# Side-chain replacements in a minibinder against a But2 domain protein

The starting design is a helical minibinder of 90 residues, modelled against the Ubiquitin 3 binding protein But2 C-terminal domain-containing protein from leotiomyceta.

Target sequence: MKQLLELSVMLAMTGATVSAAAIPAQKITLTRTNRNCDGSLASTTELNEPFGFANLVKPASGKVVAAVVLQGATPGATYKVRLVQAPKPSPCYDNIPSDTFITDGSGNGNINFQEPVDPSATAVFVALNNLANPNDDYFTTNPKNFPLSPRA

Starting design: SLEAVKAYEQAIRERRVYNKEFAEIHIAKPERLIRRTERRLGKGSPAALKAVAKIRELTKNFIKNYNKNMQFILDAMNEELEAMKKEAAQ

Structure prediction before any mutation:
């Protein structure tokens, strides 16, 4: 099987008709990481083991679109999921039970999001927290794997 | 460029295949969990019946949402493809 060739096609910014590049869909691994509002790593219990993925795309319409798939997490748990357009001022997390799913017996769940691009953001990551144990049961994607274009 | 358009079209086709294969794998998983649960709690016991029903309900909900959520991504990718085609035609 080919190495995952997630569409990494960066639209050429040769001065043609595009002022900011659209970002093709990326499949980005979820890991047991917790991140500050600027996307920097805050804590981790296991840096490299995959626990699912987020599909992230920025279409030309100026929104960020995500579908998040958690795998092998705590079964029967309620996870809050956030799309974080980093950097954000602190605090950028809350435990309000919205944008949640309950994992199945294998610890799997999924949800989708879209929101307008924040013009001050430089990257996007996804964060998940178990509402029963948010400080110890968490997952994020690495924002380095979904940078947004520099502001034009 | 027309080359970027073709590459993105191929990426969309590959994503559809991946989404289908992933869903097929998840459909198979609950049976192993159900068998393990029945072995632990006693097949046919009230506790086992309740637990198995919950497993089946959550699996059904996962699959329904997964198909919808993956289509949401494909729709966003197709929107981007159409914008790329429009620019390439100028």
């Amino acid at each position: 099987m080919k190495q995952l060739l997630e569409l990494s096609v960066m639209l050429a910014m040769t001065g043609a008709t595009v002022s900011a590049a659209a970002i093709p869909a990326q499949k980005i691994t979820l890991t047991r990481t917790n991140r500050n509002c600027d996307g920097s790593l805050a804590s981790t219990t296991e840096l490299n083991e995959p626990f699912g993925f987020a599909n992230l795309v920025k279409p030309a319409s100026g929104k960020v679109v995500a579908a998040v798939v958690l795998q092998g997490a705590t079964p029967g748990a309620t996870y809050k999921v956030r799309l974080v357009q980093a950097p954000k001022p602190s605090p950028c997390y809350d435990n309000i039970p919205s944008d949640t799913f309950i994992t199945d017996g294998s610890g799997n769940g999924n949800i989708n999001f879209q929101e307008p691009v924040d013009p001050s953001a430089t990257a996007v990551f996804v964060a998940l927290n178990n509402l029963a144990n948010p400080n110890d049961d968490y997952f994020t994607t690495n924002p380095k794997n979904f940078p947004l274009s520099p502001r034009a | 460029s027309l080359e970027a358009v073709k590459a993105y079209e191929q990426a969309i086709r590959e994503r559809r295949v991946y989404n289908k294969e992933f869903a097929e794998i998840h459909i198979a998983k609950p049976e192993r969990l159900i068998r393990r649960t029945e072995r632990r709690l006693g097949k046919g016991s009230p506790a086992a019946l309740k637990a198995v029903a919950k497993i089946r309900e959550l699996t059904k909900n996962f699959i329904k949402n997964y198909n919808k959520n993956m289509q949401f991504i494909l729709d966003a990718m197709n929107e981007e493809l159409e914008a790329m085609k429009k620019e390439a035609a100028q």

The binder's helix 3 lies across the target's strands, including Val65 to Val69 and Asn108 to Gln114, and reaches the loop around Pro59. Helix 1 meets target Pro24, Lys27, Phe53 and Asn55, while helix 2 touches target Gly105.

All structures and outcomes here are computed, with no laboratory measurement behind them. Each variant is made from and compared with the baseline, the best design so far.

## N69F

Binder Asn69, on helix 3, hydrogen-bonds to target Asn110 and Asn112 and rests against Ile111. With phenylalanine here, the predicted grip is looser. No reliable pose emerges, but a bulky ring cannot supply the amide's hydrogen bonds, which may explain the loss.

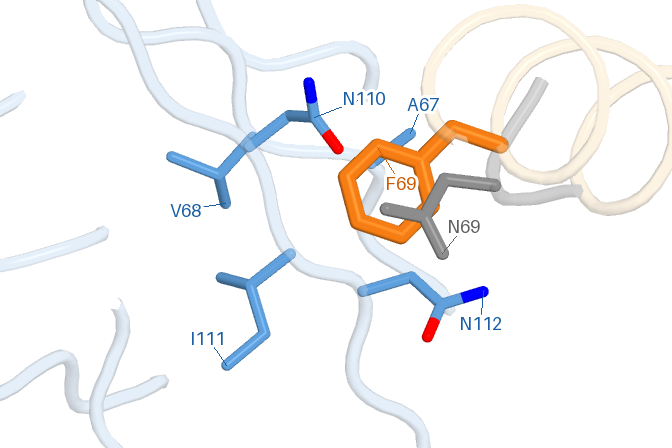
N69F, with the old side chain gray, the new one orange, and target residues including Asn110, Ile111 and Asn112 blue. Here and below, any dashes link polar atoms that lie close in one sampled model; the text counts only contacts that most of the models share.

## R15A

Binder Arg15, on helix 1, hydrogen-bonds to target Asn55. Replacement by alanine is likely detrimental to binding. The new contacts are uncertain, though a methyl group presumably leaves Asn55 without this polar partner.

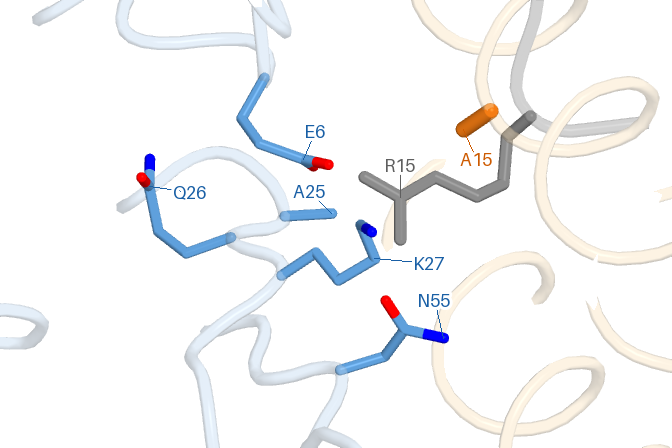
R15A overlaid on the earlier pose, near target Lys27 and Asn55.

## Y66F

Binder Tyr66, on helix 3, lies against target Val69 and shares a backbone hydrogen bond with Asn110. Removing its hydroxyl leaves a weaker predicted binder. The variant cannot be placed with confidence, and the old contacts do not explain the decline.

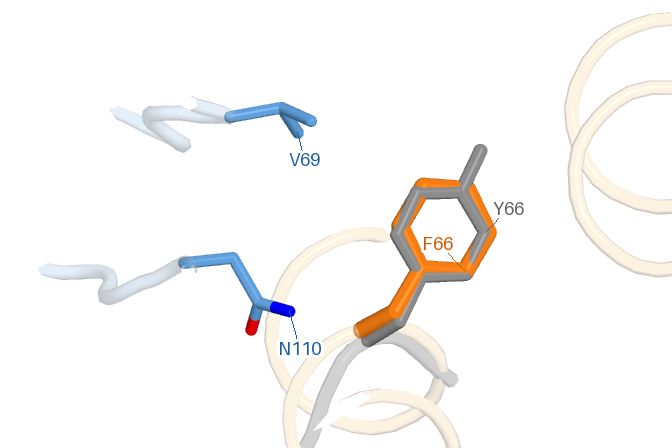
Y66F beside target Val69 and Asn110.

## M77I

Binder Met77, on helix 3, touches Ala25 in a target loop. For isoleucine, the computed call is worse. The pose is unresolved; a shorter, branched side chain may reach Ala25 less easily than flexible methionine.

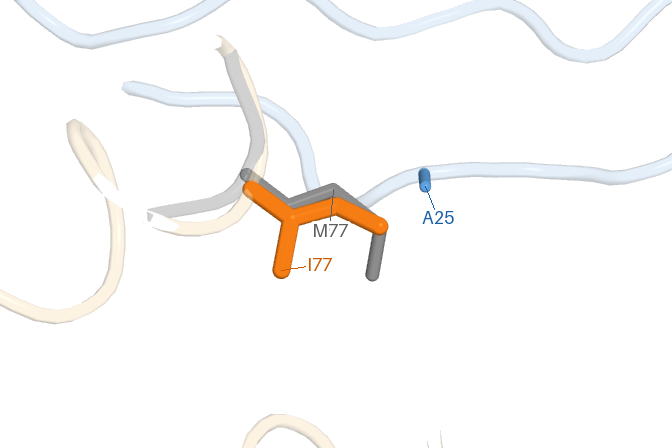
M77I beside target Ala25.

## Y8R

Binder Tyr8, on helix 1, sits against target Pro24. The arginine variant's modelled hold is looser than before. Its placement is unclear, but aromatic rings pair well with proline, and a charged chain is probably a poor substitute.

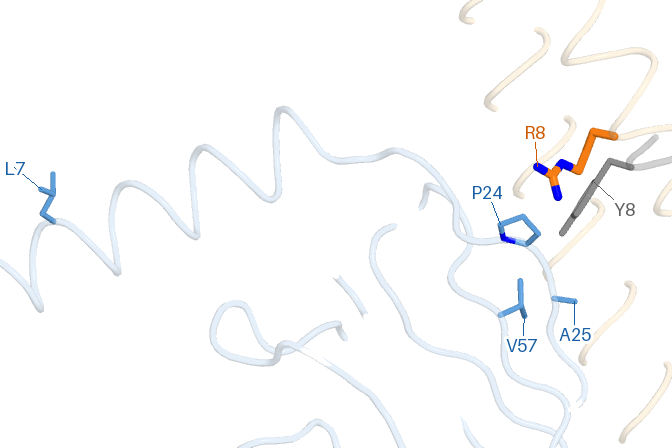
Y8R near target Pro24, Ala25 and Val57.

## R15Q

The baseline is still the starting design, whose Arg15 bonds to target Asn55. Glutamine here is predicted to be highly beneficial for binding, and R15Q is carried forward.

Gln15 hydrogen-bonds to both Asn55 and Lys27 of the target, and binder Met70 gains contact with Asn55. A neutral amide can accept a bond from lysine, whose positive charge would repel arginine. Alanine also removes the charge yet fares worse, so the benefit probably depends on the hydrogen bonds.

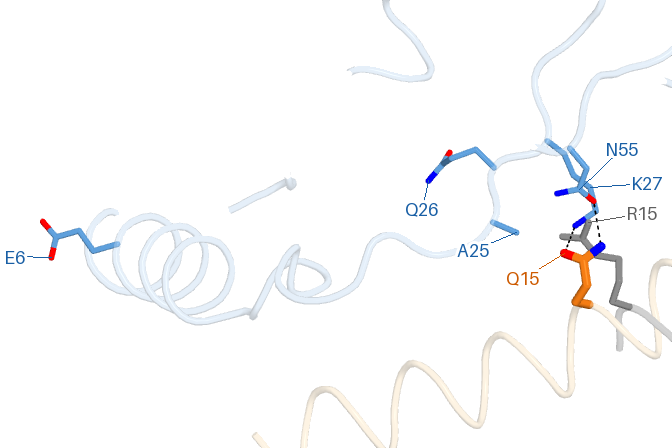
R15Q near target Lys27 and Asn55.

## Y8I

Isoleucine replaces binder Tyr8, the ring against target Pro24. This leaves a much weaker binder in the prediction, with no dependable pose. Since arginine also loses ground, the site seems to prefer a broad ring to either a charged or a branched hydrophobic chain.

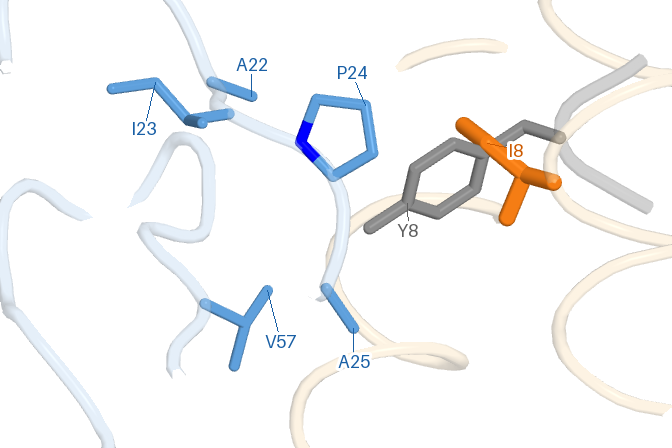
Y8I near target Ile23, Pro24 and Ala25.

## E79V

Binder Glu79, on helix 3, hydrogen-bonds to target Ser61 in the baseline. The predicted verdict on valine is far worse. Its contacts cannot be assigned, but a short nonpolar side chain would forfeit the polar link to this loop.

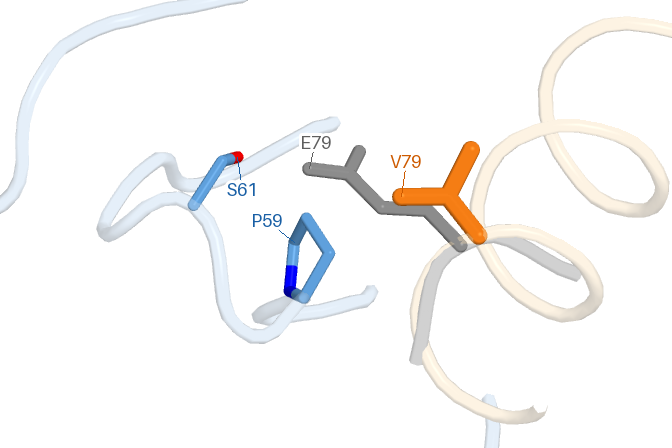
E79V overlaid on the earlier pose, beside target Pro59 and Ser61.

## I73F

Binder Ile73, on helix 3, nestles among target Asn55, Val65, Ala66 and Ala67. With phenylalanine, the expected grip is looser.

The ring keeps Asn55 and Ala67 and reaches target Ala25, Leu56 and Val57, but leaves Val65 and Ala66. Although binder Glu80 gains contact with target Ala60, binder Gln15 loses its hydrogen bonds and Met70 parts from target Phe53. The extra bulk appears to disturb the neighbouring interface.

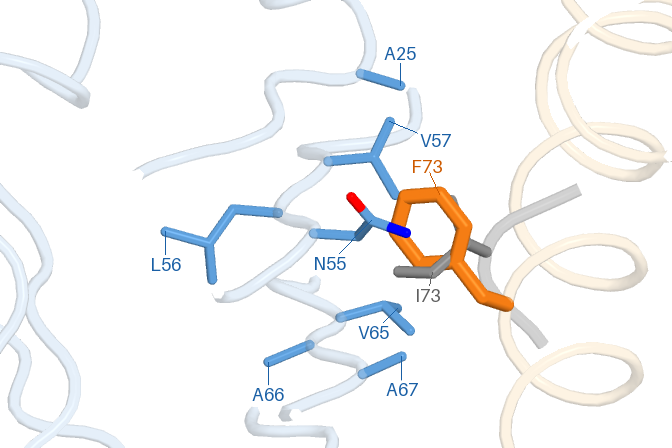
I73F among target Ala25, Asn55, Val57, Val65 and Ala67.

## N65S

Binder Asn65, on helix 3, only grazes target Asn110. Serine is likely to be very detrimental to binding. Ser65 nevertheless forms a hydrogen bond to Asn110, so the contacts do not account for the result. An added bond alone is no assurance of improvement.

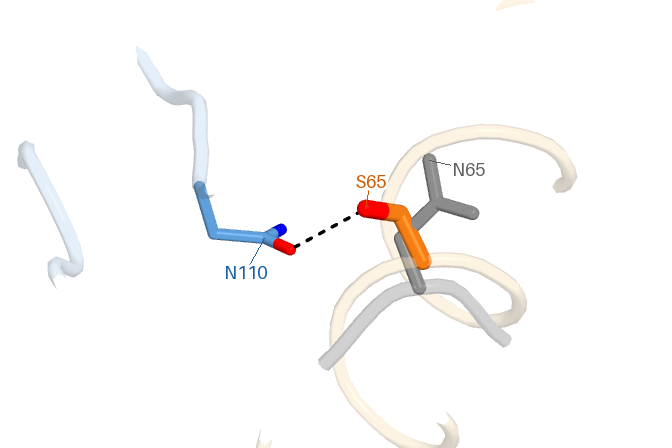
N65S beside target Asn110.

## F62Q

Binder Phe62, on helix 3, covers target Asn108, Gly109 and Asn110, with a backbone hydrogen bond to Asn110. Glutamine makes a far stronger predicted binder, and the baseline becomes R15Q/F62Q.

Gln62 hydrogen-bonds to target Asp104, Asn110 and the backbone of Asn108, while still lying against Asn108. Binder Asn69 gains a bond to the Asn110 backbone, and binder Leu58 loses contact with Asp104. This polar patch probably suits an amide that satisfies its donors and acceptors better than a ring that covers them.

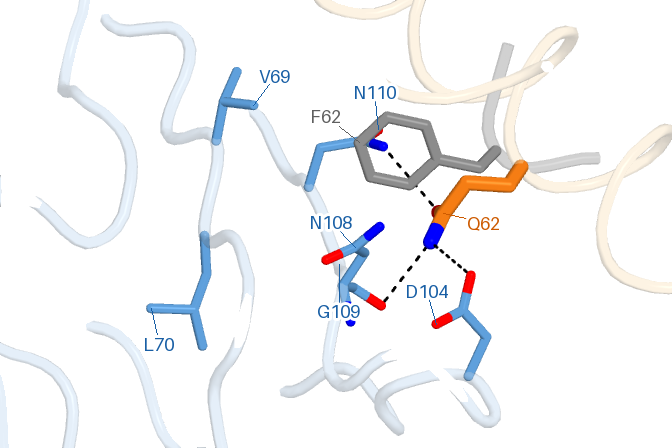
F62Q near target Asp104, Asn108, Gly109 and Asn110.

## Q62M

Methionine replaces binder Gln62, the partner of target Asp104, Asn108 and Asn110. The computed call is far worse, and no trustworthy pose results. Methionine is close to glutamine in size and flexibility, suggesting that the advantage over phenylalanine comes from the amide.

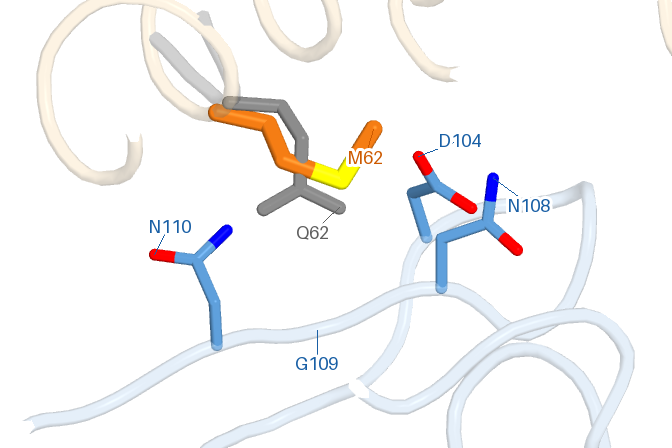
Q62M overlaid on the earlier pose, near target Asp104, Asn108 and Asn110.

## L58D

Binder Leu58, on helix 3, now has no consistent target contact. With aspartate, the predicted grip is about as tight as before, so leucine stays. Asp58 just brushes target Asp104, while binder Gln62 trades its hydrogen bond to Asp104 for simple contact. Position 58 seems peripheral, and that particular bond may be dispensable.

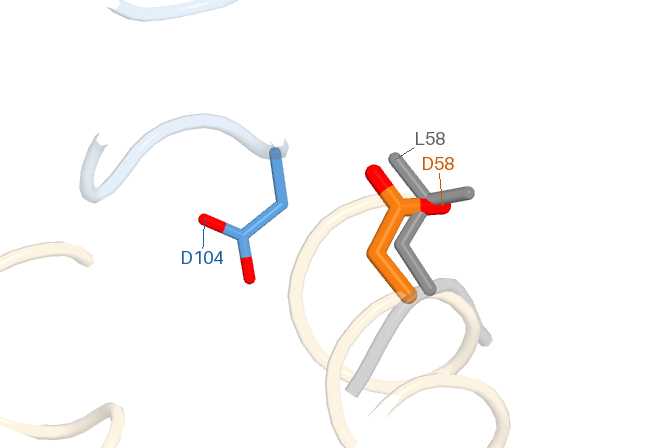
L58D beside target Asp104.

## Y18F

Binder Tyr18, on helix 1, leans on target Lys27 and Phe53. Phenylalanine is likely neutral for binding, and the baseline stands. Phe18 keeps both contacts, suggesting that the ring does the work here.

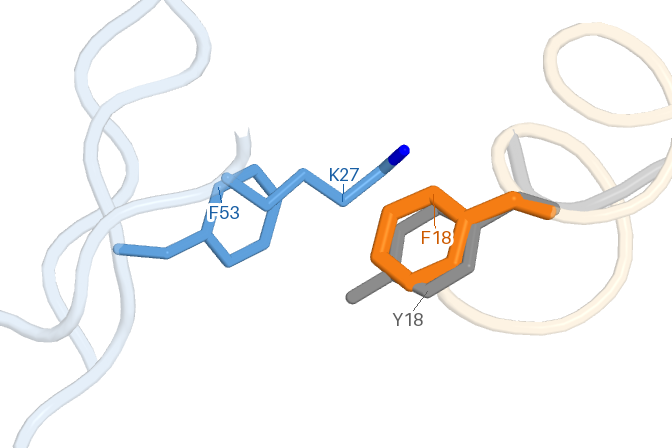
Y18F beside target Lys27 and Phe53.

## I73L

Binder Ile73 now contacts target Asn55, Val57 and Val65 through Ala67. Its isomer leucine leaves a much weaker modelled binder, without a settled pose. Taken with I73F, this suggests that the patch needs isoleucine's shape as well as its hydrophobicity.

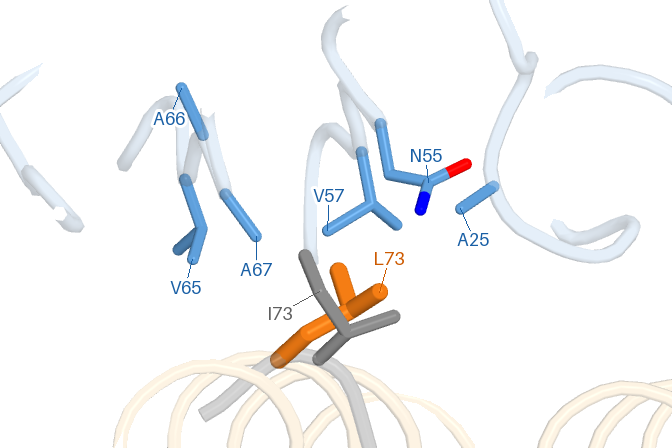
I73L among target Asn55, Val57, Val65 and Ala67.

## Y66F

Phenylalanine again replaces binder Tyr66, which still meets target Val69 and Asn110. The predicted call is no real difference, and tyrosine stays. Phe66 preserves the Val69 contact and the backbone hydrogen bond with Asn110. The same replacement hurts the starting design, so the interface with both glutamines may better absorb a small change.

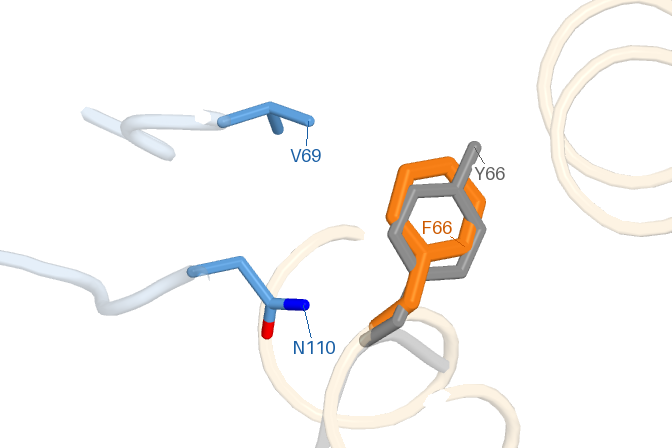
Y66F next to target Val69 and Asn110.

## M77V

Valine replaces binder Met77, which still touches target Ala25. The expected grip is far looser, and the variant's position is uncertain. As with isoleucine, short reach may be responsible, or branching near the backbone, which helices tolerate less well.

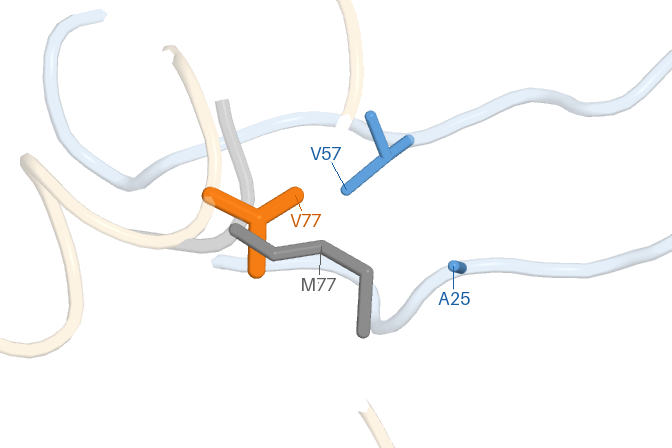
M77V overlaid on the earlier pose, near target Ala25 and Val57.

## The resulting design

The best design overall is R15Q/F62Q, predicted to bind far better than the start and with a confidently modelled interface.

Final sequence: SLEAVKAYEQAIREQRVYNKEFAEIHIAKPERLIRRTERRLGKGSPAALKAVAKIRELTKNQIKNYNKNMQFILDAMNEELEAMKKEAAQ

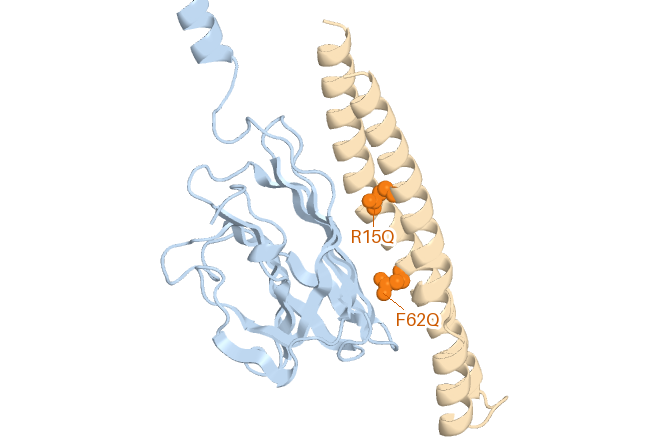
The final complex, with the target pale blue, the binder pale orange and the R15Q/F62Q side chains as orange spheres.

## What this target wants from a binder

The predictions favor neutral amides facing the target's polar patches: binder Gln15 at Lys27 and Asn55, binder Gln62 at Asp104, Asn108 and Asn110, and binder Asn69 at Asn110 and Asn112. They also favor keeping binder Glu79, which meets target Ser61 and Lys63 in the final model, and binder Asn65, for reasons that remain unclear.

At nonpolar contacts, the predictions favor particular shapes: binder Ile73 on the patch around target Val65, flexible Met77 at target Ala25, and aromatic Tyr8, which starts against target Pro24. With both glutamines present, binder positions 18 and 66 each accept tyrosine or phenylalanine, and position 58 tolerates aspartate.

The models argue against nonpolar side chains at binder positions 15, 62, 69 and 79, arginine near target Lys27, a bulkier or differently branched residue at 73, isoleucine or valine at 77, and loss of the ring at 8.